# Designing a nanobody against a Lysobacter tautomerase family protein

Target, a tautomerase family protein from Lysobacter: MAILTIDMRSGRTNEQKRRFAAAILDAVNRATGEPRENVHLIIHENPGINLVENGQHLPEIAKPVHEQ

Starting nanobody binder, numbered sequentially along the chain: QVQLVETGGGLVQAGGSLRLSCAASGRTDGILFMAWFRQAPGTEREFVALIFRDGVRAYADSVKGRFVISRDNDKNMAYLQMNSLKSEDTAIYYCGADADDSDDDDDEPKFKFYWGQGTQVTVSS

Modelled complex:
């Protein structure tokens, strides 16, 4: 059994999150043969300001045009 | 069609840090994500971390909080910053990339996973 954590900025839709999770499950399956049902994913969302990369706080995700 | 080259492996004391780099070349425009896997002697290759082009990251629970994956999209580079290293982290670390390799003749989308040759990381206690 494998436990993976997805770290992403807050603001993505449920559909986007489903697509990221599916892509990761597919990749782990292709790379290791681990059945998808044996991989547990946890999504951690944080606003961009909470995340620092290369010495810089990340920007916030812009809202989708449809919702605006 | 994608080539991956890892650098940065070596010997380090427990509690120390290393930074691995992976350079992608070839047809890099189709890369969906870059990833790190590792394999210790007598074990199966295990997932460590991955990062999508847009910055979404995933980590195995065993490295979360200690390892940070990042990327430079313009240079097609991925980096793995490994902190608070433990002897259990000793392994060959492989860079991987998942890329869309479909062409018009295929009935289905074709994703292909590319591997580097690996770099040894040894953590002494």
């Amino acid at each position: 059994m494998a436990i993976l954590t997805i770290d992403m900025r807050s603001g993505r839709t449920n559909e986007q999150k489903r697509r990221f999770a599916a892509a990761i499950l597919d990749a782990v399956n292709r790379a290791t043969g681990e059945p998808r049902e044996n991989v547990h994913l946890i999504i951690h969302e944080n606003p961009g300001i909470n995340l620092v990369e290369n010495g810089q706080h990340l920007p916030e995700i812009a809202k989708p045009v449809h919702e605006q | 069609q994608v080539q991956l080259v890892e650098t940065g492996g070596g010997l380090v004391q427990a509690g120390g840090s290393l930074r691995l780099s992976c350079a992608a070349s070839g047809r890099t425009d189709g890369i969906l994500f870059m990833a790190w896997f590792r394999q210790a002697p007598g074990t199966e290759r295990e997932f460590v971390a991955l990062i999508f082009r847009d910055g979404v990251r995933a980590y195995a629970d065993s490295v979360k909080g200690r390892f940070v994956i990042s990327r430079d999209n313009d240079k097609n580079m991925a980096y793995l910053q490994m902190n608070s290293l433990k002897s259990e982290d000793t392994a060959i670390y492989y860079c991987g990339a998942d890329a869309d390799d479909s062409d018009d003749d295929d009935d289905e989308p074709k994703f292909k996973f590319y591997w580097g040759q690996g770099t040894q990381v040894t953590v002494s206690s």

All structures and changes in binding described here are computed, not measured.

## CDR2 and the target's strand and helix

Assuming the V56R, D98E variant were built, would it beat the starting design at binding the target?

Prediction: Probably not; it would fall short. The binder's Val56 rests against the target's Met8, Arg12 and Phe20, while Asp98 in CDR3 forms a salt bridge with the target's Arg30. The variant has no reliable pose, but arginine at 56 might be repelled by Arg12.

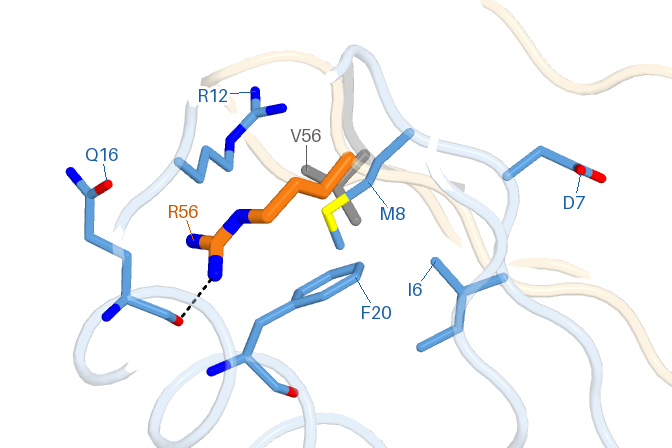
V56R near the target's Met8, Arg12 and Phe20, with the old side chain gray, the new one orange and target residues blue. Each close-up shows one of several predicted models, with close polar atoms joined by dashes; a bond that most other predictions lack is treated as absent in the text.

Is D54N with A58N harmful or helpful?

Prediction: Harmful, apparently. The binder's Asp54 pairs with the target's Arg12 and touches Phe20, and Ala58 sits against the target's Ile6. The mutations remove a charge and put a larger, polar group beside a hydrophobic one. No dependable pose shows which matters.

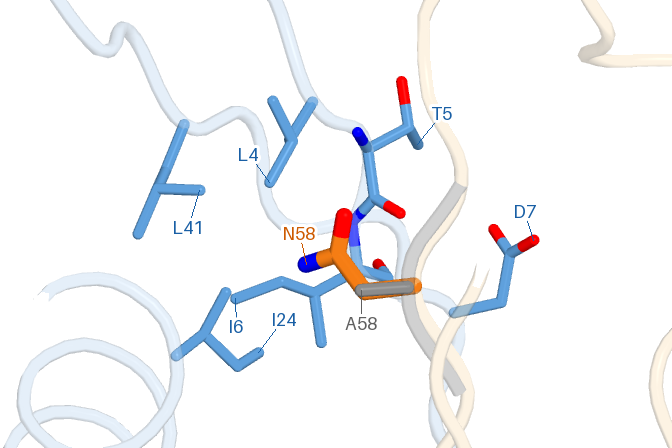
A58N laid onto the earlier pose, near the target's Leu4, Ile6 and Ile24.

Could R57K, A58Y and D98Y give the binder a tighter hold on the target?

Prediction: No, a looser hold, with an uncertain pose. The binder's Arg57 makes a backbone hydrogen bond with the target's Asp7 and a salt bridge with Glu53. Lysine keeps the charge, but tyrosine may crowd position 58 and cannot supply a negative charge at 98.

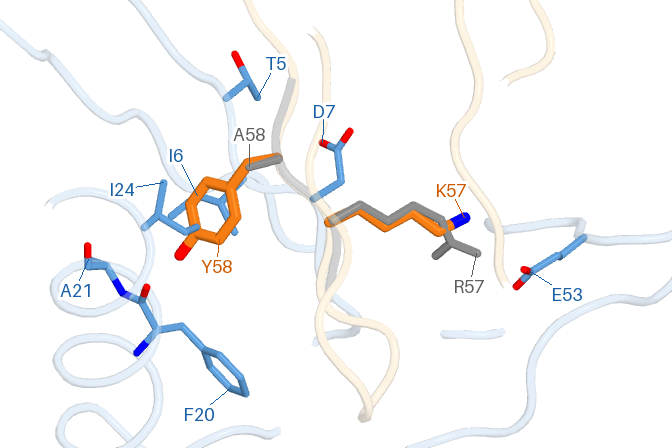
A58Y and R57K laid onto the earlier pose, near the target's Ile6, Asp7 and Glu53.

Would a D54E, A58N, Y59F variant outperform the running best?

Prediction: Probably not; it would bind less well. The binder's Tyr59 bonds to the target's Thr5 backbone to backbone, which phenylalanine could also do. The model cannot place this variant, though the return of asparagine at 58 casts suspicion there.

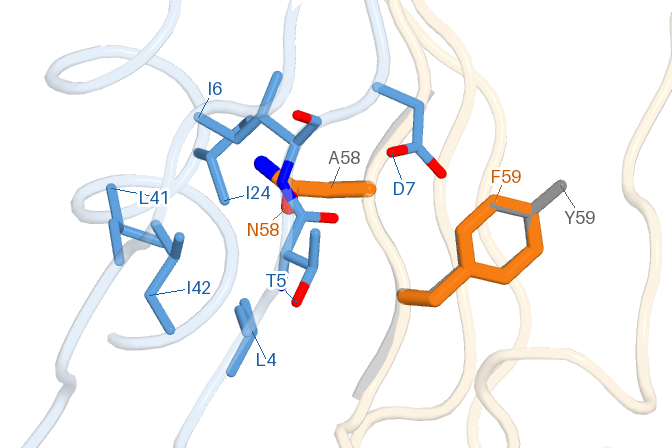
A58N and Y59F laid onto the earlier pose, near the target's Thr5 and Ile6.

Do F52Y, Y59F and D98E harm or help?

Prediction: They appear to harm. The binder's Phe52 lies against Phe20, Ala23 and Ile24 on the target's helix, a hydrophobic patch that may not welcome a hydroxyl. With no trustworthy pose, the other mutations remain equally possible causes.

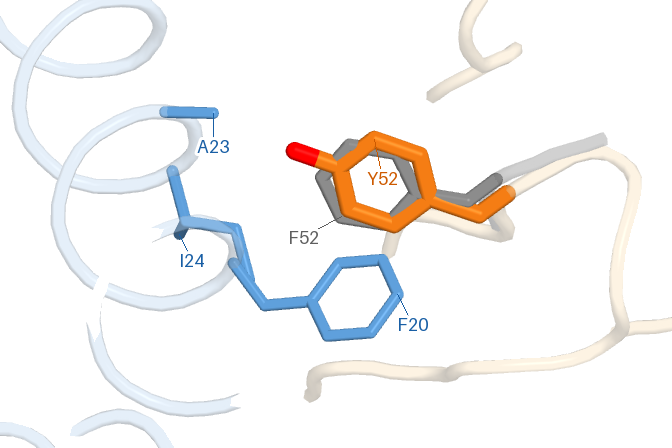
F52Y beside the target's Phe20, Ala23 and Ile24.

Could F52Y, D54E and A58L tighten the binder's hold?

Prediction: No, the hold loosens. All of these enlarge CDR2 side chains that already touch the target, around its Phe20, Arg12 and Ile6. Crowding is plausible, although the pose is unresolved.

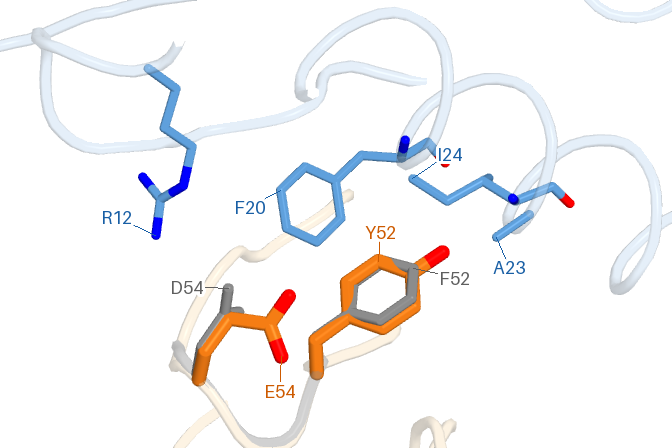
F52Y and D54E laid onto the earlier pose, near the target's Arg12 and Phe20.

If the F52W, D54V, V56Y variant were made, would it bind better than the running best?

Prediction: Probably not; it would do worse. The original residues all touch the target's Phe20. Bulkier rings may not fit around it, and valine cannot pair with the target's Arg12. No convincing pose emerges, and the starting design remains the running best.

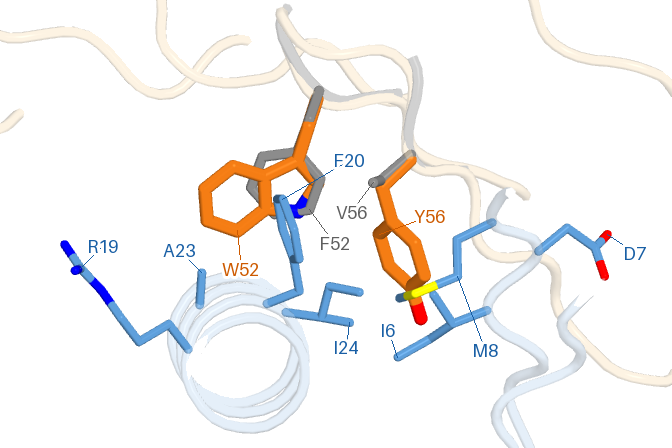
F52W and V56Y laid onto the earlier pose, near the target's Met8, Phe20 and Ile24.

## The CDR2 turn and CDR3

Is G55D with F111Y harmful or helpful?

Prediction: Very helpful, apparently. The binder's Gly55 has no lasting contact with the target. Asp55 nestles against the target's Arg9, hydrogen bonds to its backbone and forms salt bridges with Arg9 and Arg12. In CDR3, Phe111 only grazes the target's Arg30, and Tyr111 makes no stable contact.

An acid between arginines is the likelier source of the gain, though neither mutation is tested alone. Both carry forward into the new running best.

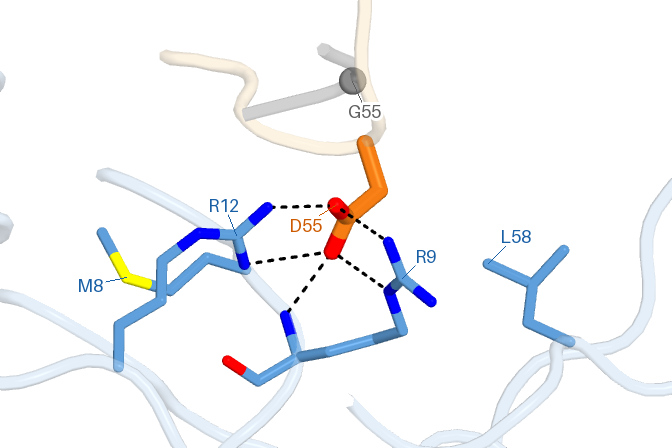
G55D beside the target's Arg9 and Arg12.

Could D54T, D105P and D107E give the binder a firmer grip?

Prediction: Yes, a firmer grip. The binder gives up Asp54's salt bridge, and Thr54 merely brushes the target's Arg12 and Phe20. CDR3 positions 105 and 107 have no persistent contact before or after.

Elsewhere, the binder's Asp98 gains contact with the target's Ala27, and Phe113 with Ala31. The binder's Glu44 no longer sits near the target's like-charged Glu34, while framework Phe47 leaves the target's Val28. The benefit may therefore be indirect. This variant becomes the running best.

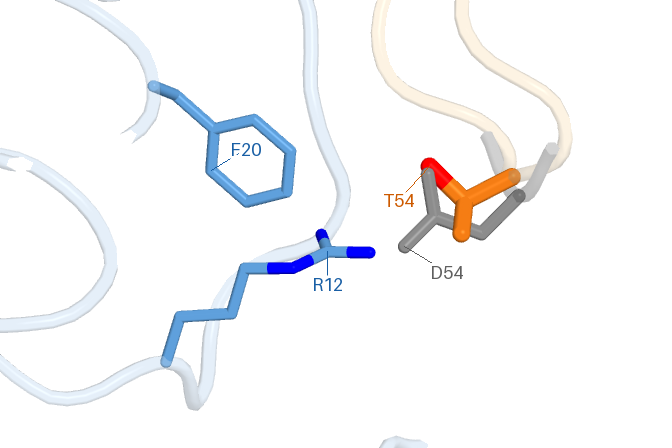
D54T near the target's Arg12 and Phe20.

Assuming the R57G, D98N variant were built, would it beat the running best?

Prediction: Probably not; it would fall far short, and its pose is uncertain. The binder loses the charges that pair with the target's Glu53 and Arg30. Glycine's flexibility may also unsettle the backbone pairing with the target's Asp7.

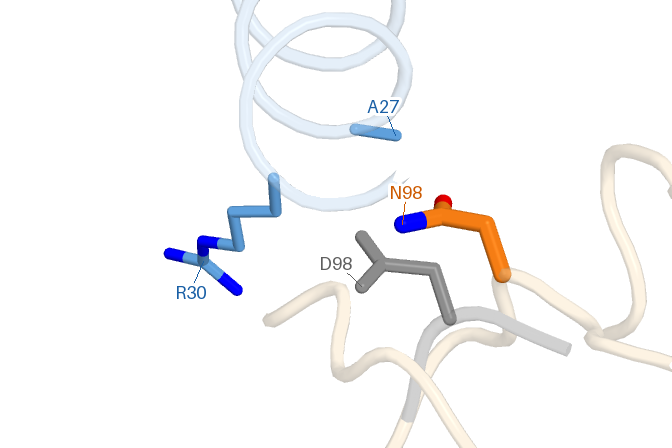
D98N beside the target's Ala27 and Arg30.

Are F33Y, T54D and D55G harmful or helpful together?

Prediction: Very harmful, apparently. In CDR1, Tyr33 keeps the contact with the target's Ala27 and adds a hydrogen bond to Arg30. Asp54 regains its salt bridge with the target's Arg12, but Gly55 abandons the Arg9 and Arg12 interactions and only skims Asp7. Packing along the target's helix also shifts, with gains and losses. The result suggests that an acid at 54 cannot replace one at 55.

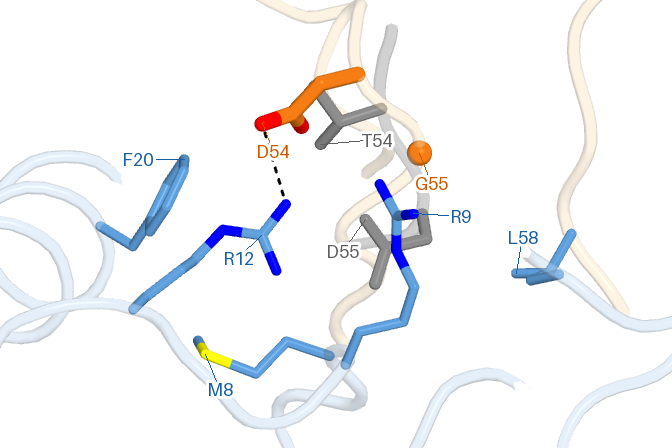
D55G and T54D near the target's Arg9, Arg12 and Phe20.

Could F52L and T54P strengthen the binder's hold?

Prediction: No, the hold is much weaker. The binder's Leu52 keeps the target's Phe20 but loses Ile24, and Pro54 has no enduring contact. Although the binder's Arg53 now meets Phe20, Asp55 loses its hydrogen bond to the target's Arg9 backbone, and Asp98 leaves Ala27. Leucine probably covers the patch less well, and proline may distort the turn.

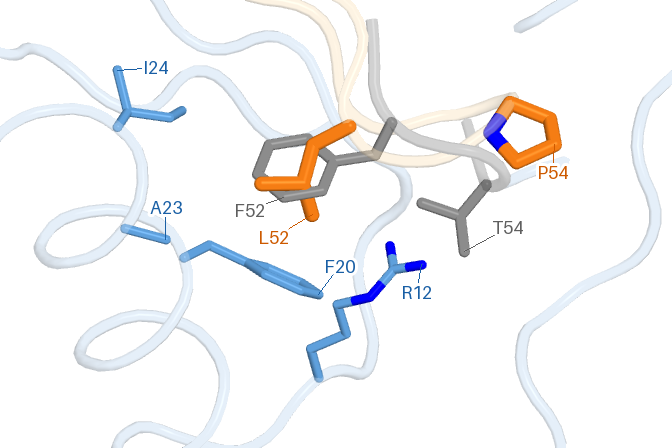
F52L and T54P near the target's Arg12, Phe20 and Ile24.

Would an L50D, D55Y variant bind better than the running best?

Prediction: Probably not; it would trail badly. The binder's Leu50 lies against the target's Ile24, where a charge would be costly to bury. Tyrosine at 55 removes the acid facing the target's Arg9 and Arg12. Either could explain the loss, and no reliable pose separates them.

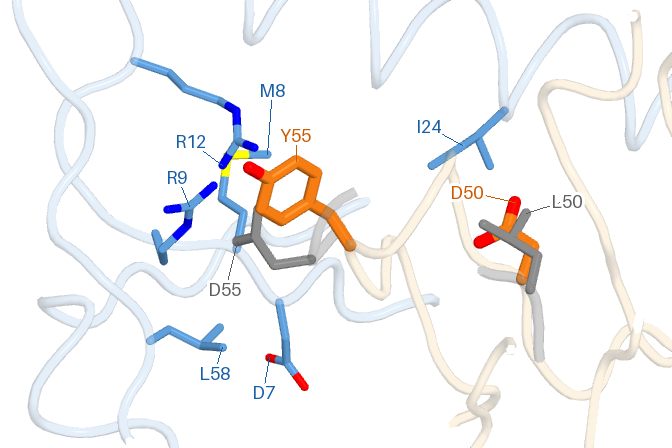
D55Y and L50D laid onto the earlier pose, near the target's Arg9, Arg12 and Ile24.

## The helix face and the loops around it

Is F33L with F113S harmful or helpful?

Prediction: Helpful, apparently. The binder's Leu33 touches the target's Ala27, as phenylalanine does, so an aromatic ring seems unnecessary there. Ser113 trades packing against the target's Ala31 for a hydrogen bond to Arg30, and Phe47 regains the target's Val28. The credit cannot be divided, and both mutations join the running best.

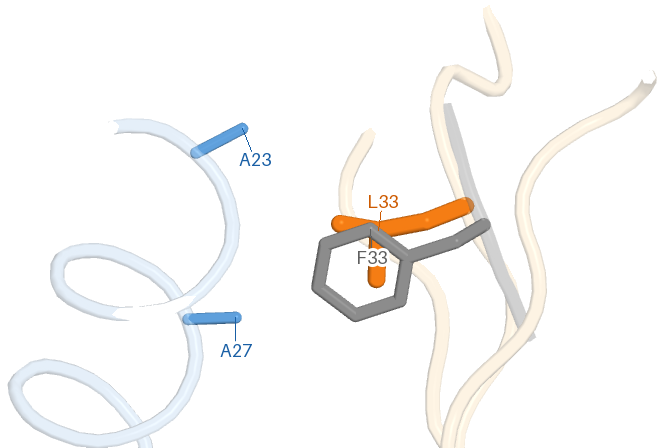
F33L beside the target's Ala23 and Ala27.

Could F52M and V56I give the binder a tighter hold?

Prediction: No, a looser hold. The binder's Ile56 keeps the target's Met8 and Phe20 and also reaches Arg12. Met52, however, retains only Phe20, losing Ala23 and Ile24. As with leucine, the phenyl ring's broad coverage of the helix seems to be missed.

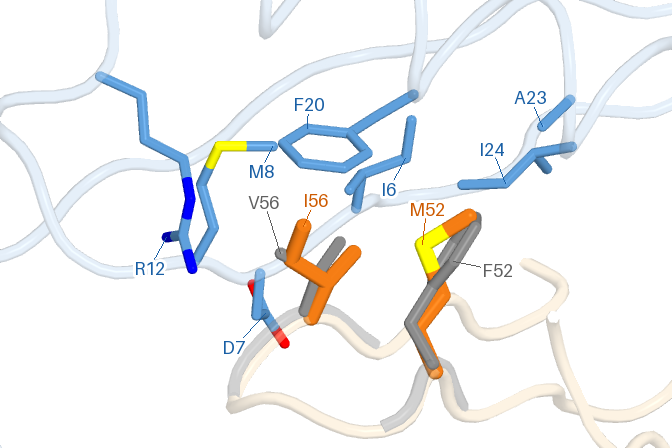
V56I and F52M near the target's Met8, Phe20, Ala23 and Ile24.

If the V56M, R57N variant were made, would it surpass the running best?

Prediction: Probably not; it would lag far behind. Methionine lengthens the side chain facing the target's Met8 and Phe20, and asparagine cannot form a salt bridge with the target's Glu53. These explanations are tentative because the model settles on no clear pose.

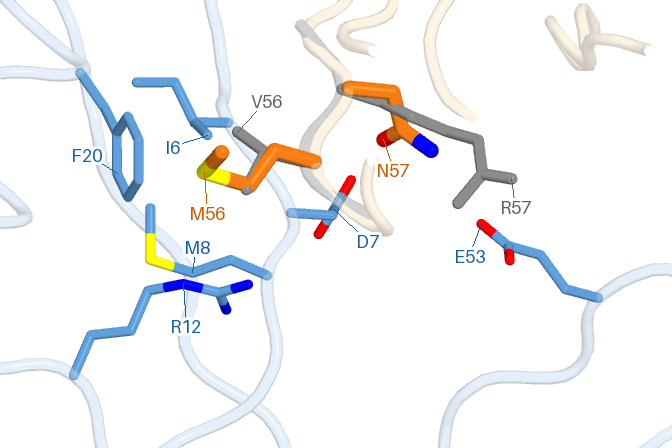
V56M and R57N near the target's Met8, Phe20 and Glu53.

Do F52I and A58D harm or help?

Prediction: They appear to harm greatly. Isoleucine removes the ring that spans the target's Phe20, Ala23 and Ile24, while aspartate brings a charge to the target's hydrophobic Ile6. The pose is unreliable, but the outcome matches the other variants at these positions.

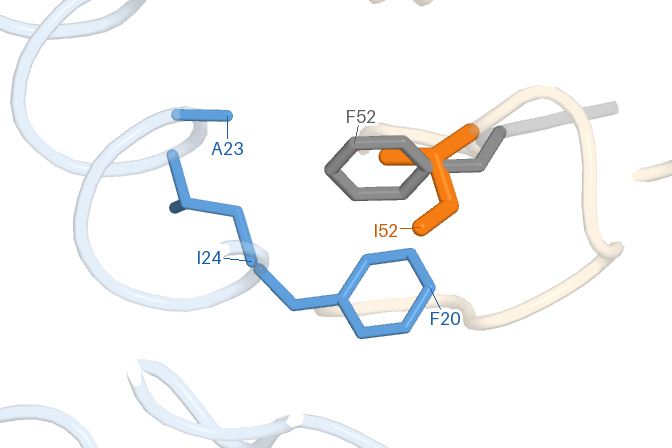
F52I laid onto the earlier pose, beside the target's Phe20, Ala23 and Ile24.

Could L33T, R57Y and D98N improve the binder's grip?

Prediction: No, the grip is far looser, with no credible pose. Threonine offers less hydrophobic surface to the target's Ala27. The charges facing the target's Glu53 and Arg30 are again removed together, so their separate importance stays unknown.

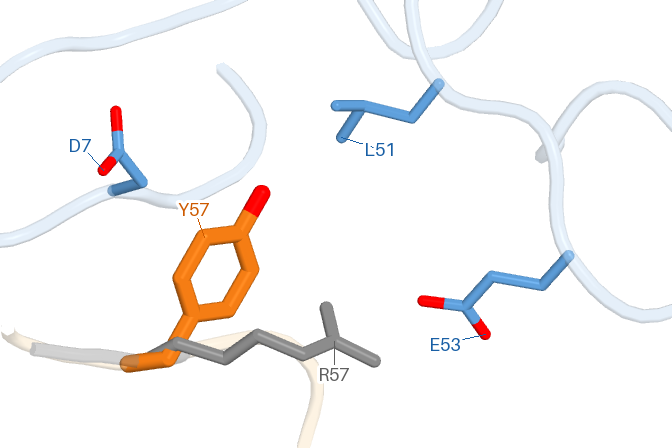
R57Y near the target's Asp7 and Glu53.

Assuming the D55E, S113F variant were built, would it beat the running best?

Prediction: Most likely, yes. The binder's Glu55 preserves aspartate's interactions with the target's Arg9 and Arg12, and the longer side chain also reaches the target's Leu58. Restored Phe113 exchanges serine's hydrogen bond for packing against the target's Arg30 and Ala31. The binder's Tyr111 now leans on Arg30 too, while Phe47 loses the target's Val28. Broader packing may explain the gain, and both mutations are kept.

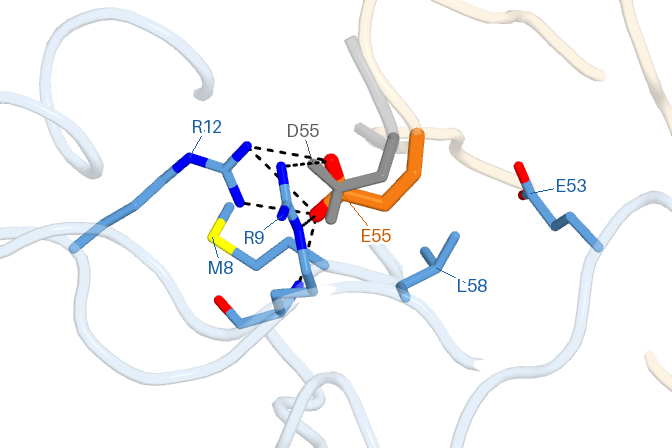
D55E beside the target's Arg9, Arg12 and Leu58.

## What the target wants from a binder

This last variant is the best overall, with a confidently modelled interface and much better predicted binding than the start. It carries F33L, D54T, G55E, D105P, D107E and F111Y.

Final sequence: QVQLVETGGGLVQAGGSLRLSCAASGRTDGILLMAWFRQAPGTEREFVALIFRTEVRAYADSVKGRFVISRDNDKNMAYLQMNSLKSEDTAIYYCGADADDSDDPDEEPKYKFYWGQGTQVTVSS

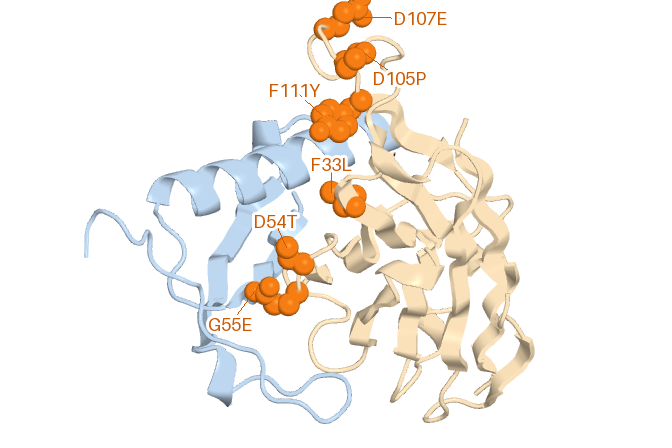
The final complex, with the target pale blue, the binder pale orange and side chains that differ from the start as orange spheres.

The predictions favor an acid at binder position 55, facing the target's Arg9 and Arg12, with glutamate in the best design. Alongside it, position 54 can be a neutral threonine. They also favor keeping the backbone pairing of the binder's Arg57, Tyr59 and Asp61 with the target's Asp7, Thr5 and Ile3, and the salt bridges from Arg57 to the target's Glu53 and from Asp98 to its Arg30.

The hydrophobic core favors the binder's Phe52, Leu50 and Val56 over the target's Phe20, Ile24 and Met8, with small Ala58 against Ile6. Farther along the helix, the binder's Leu33, Phe37, Tyr111, Phe113 and Trp115 cover the target's Ala27 and Arg30 to Thr32.

The predictions discourage replacing Phe52, enlarging residues 56 or 58, putting charge against the hydrophobic patch, or removing it from 55, 57 or 98. Because every variant combines mutations, these preferences are inferred from patterns across the designs.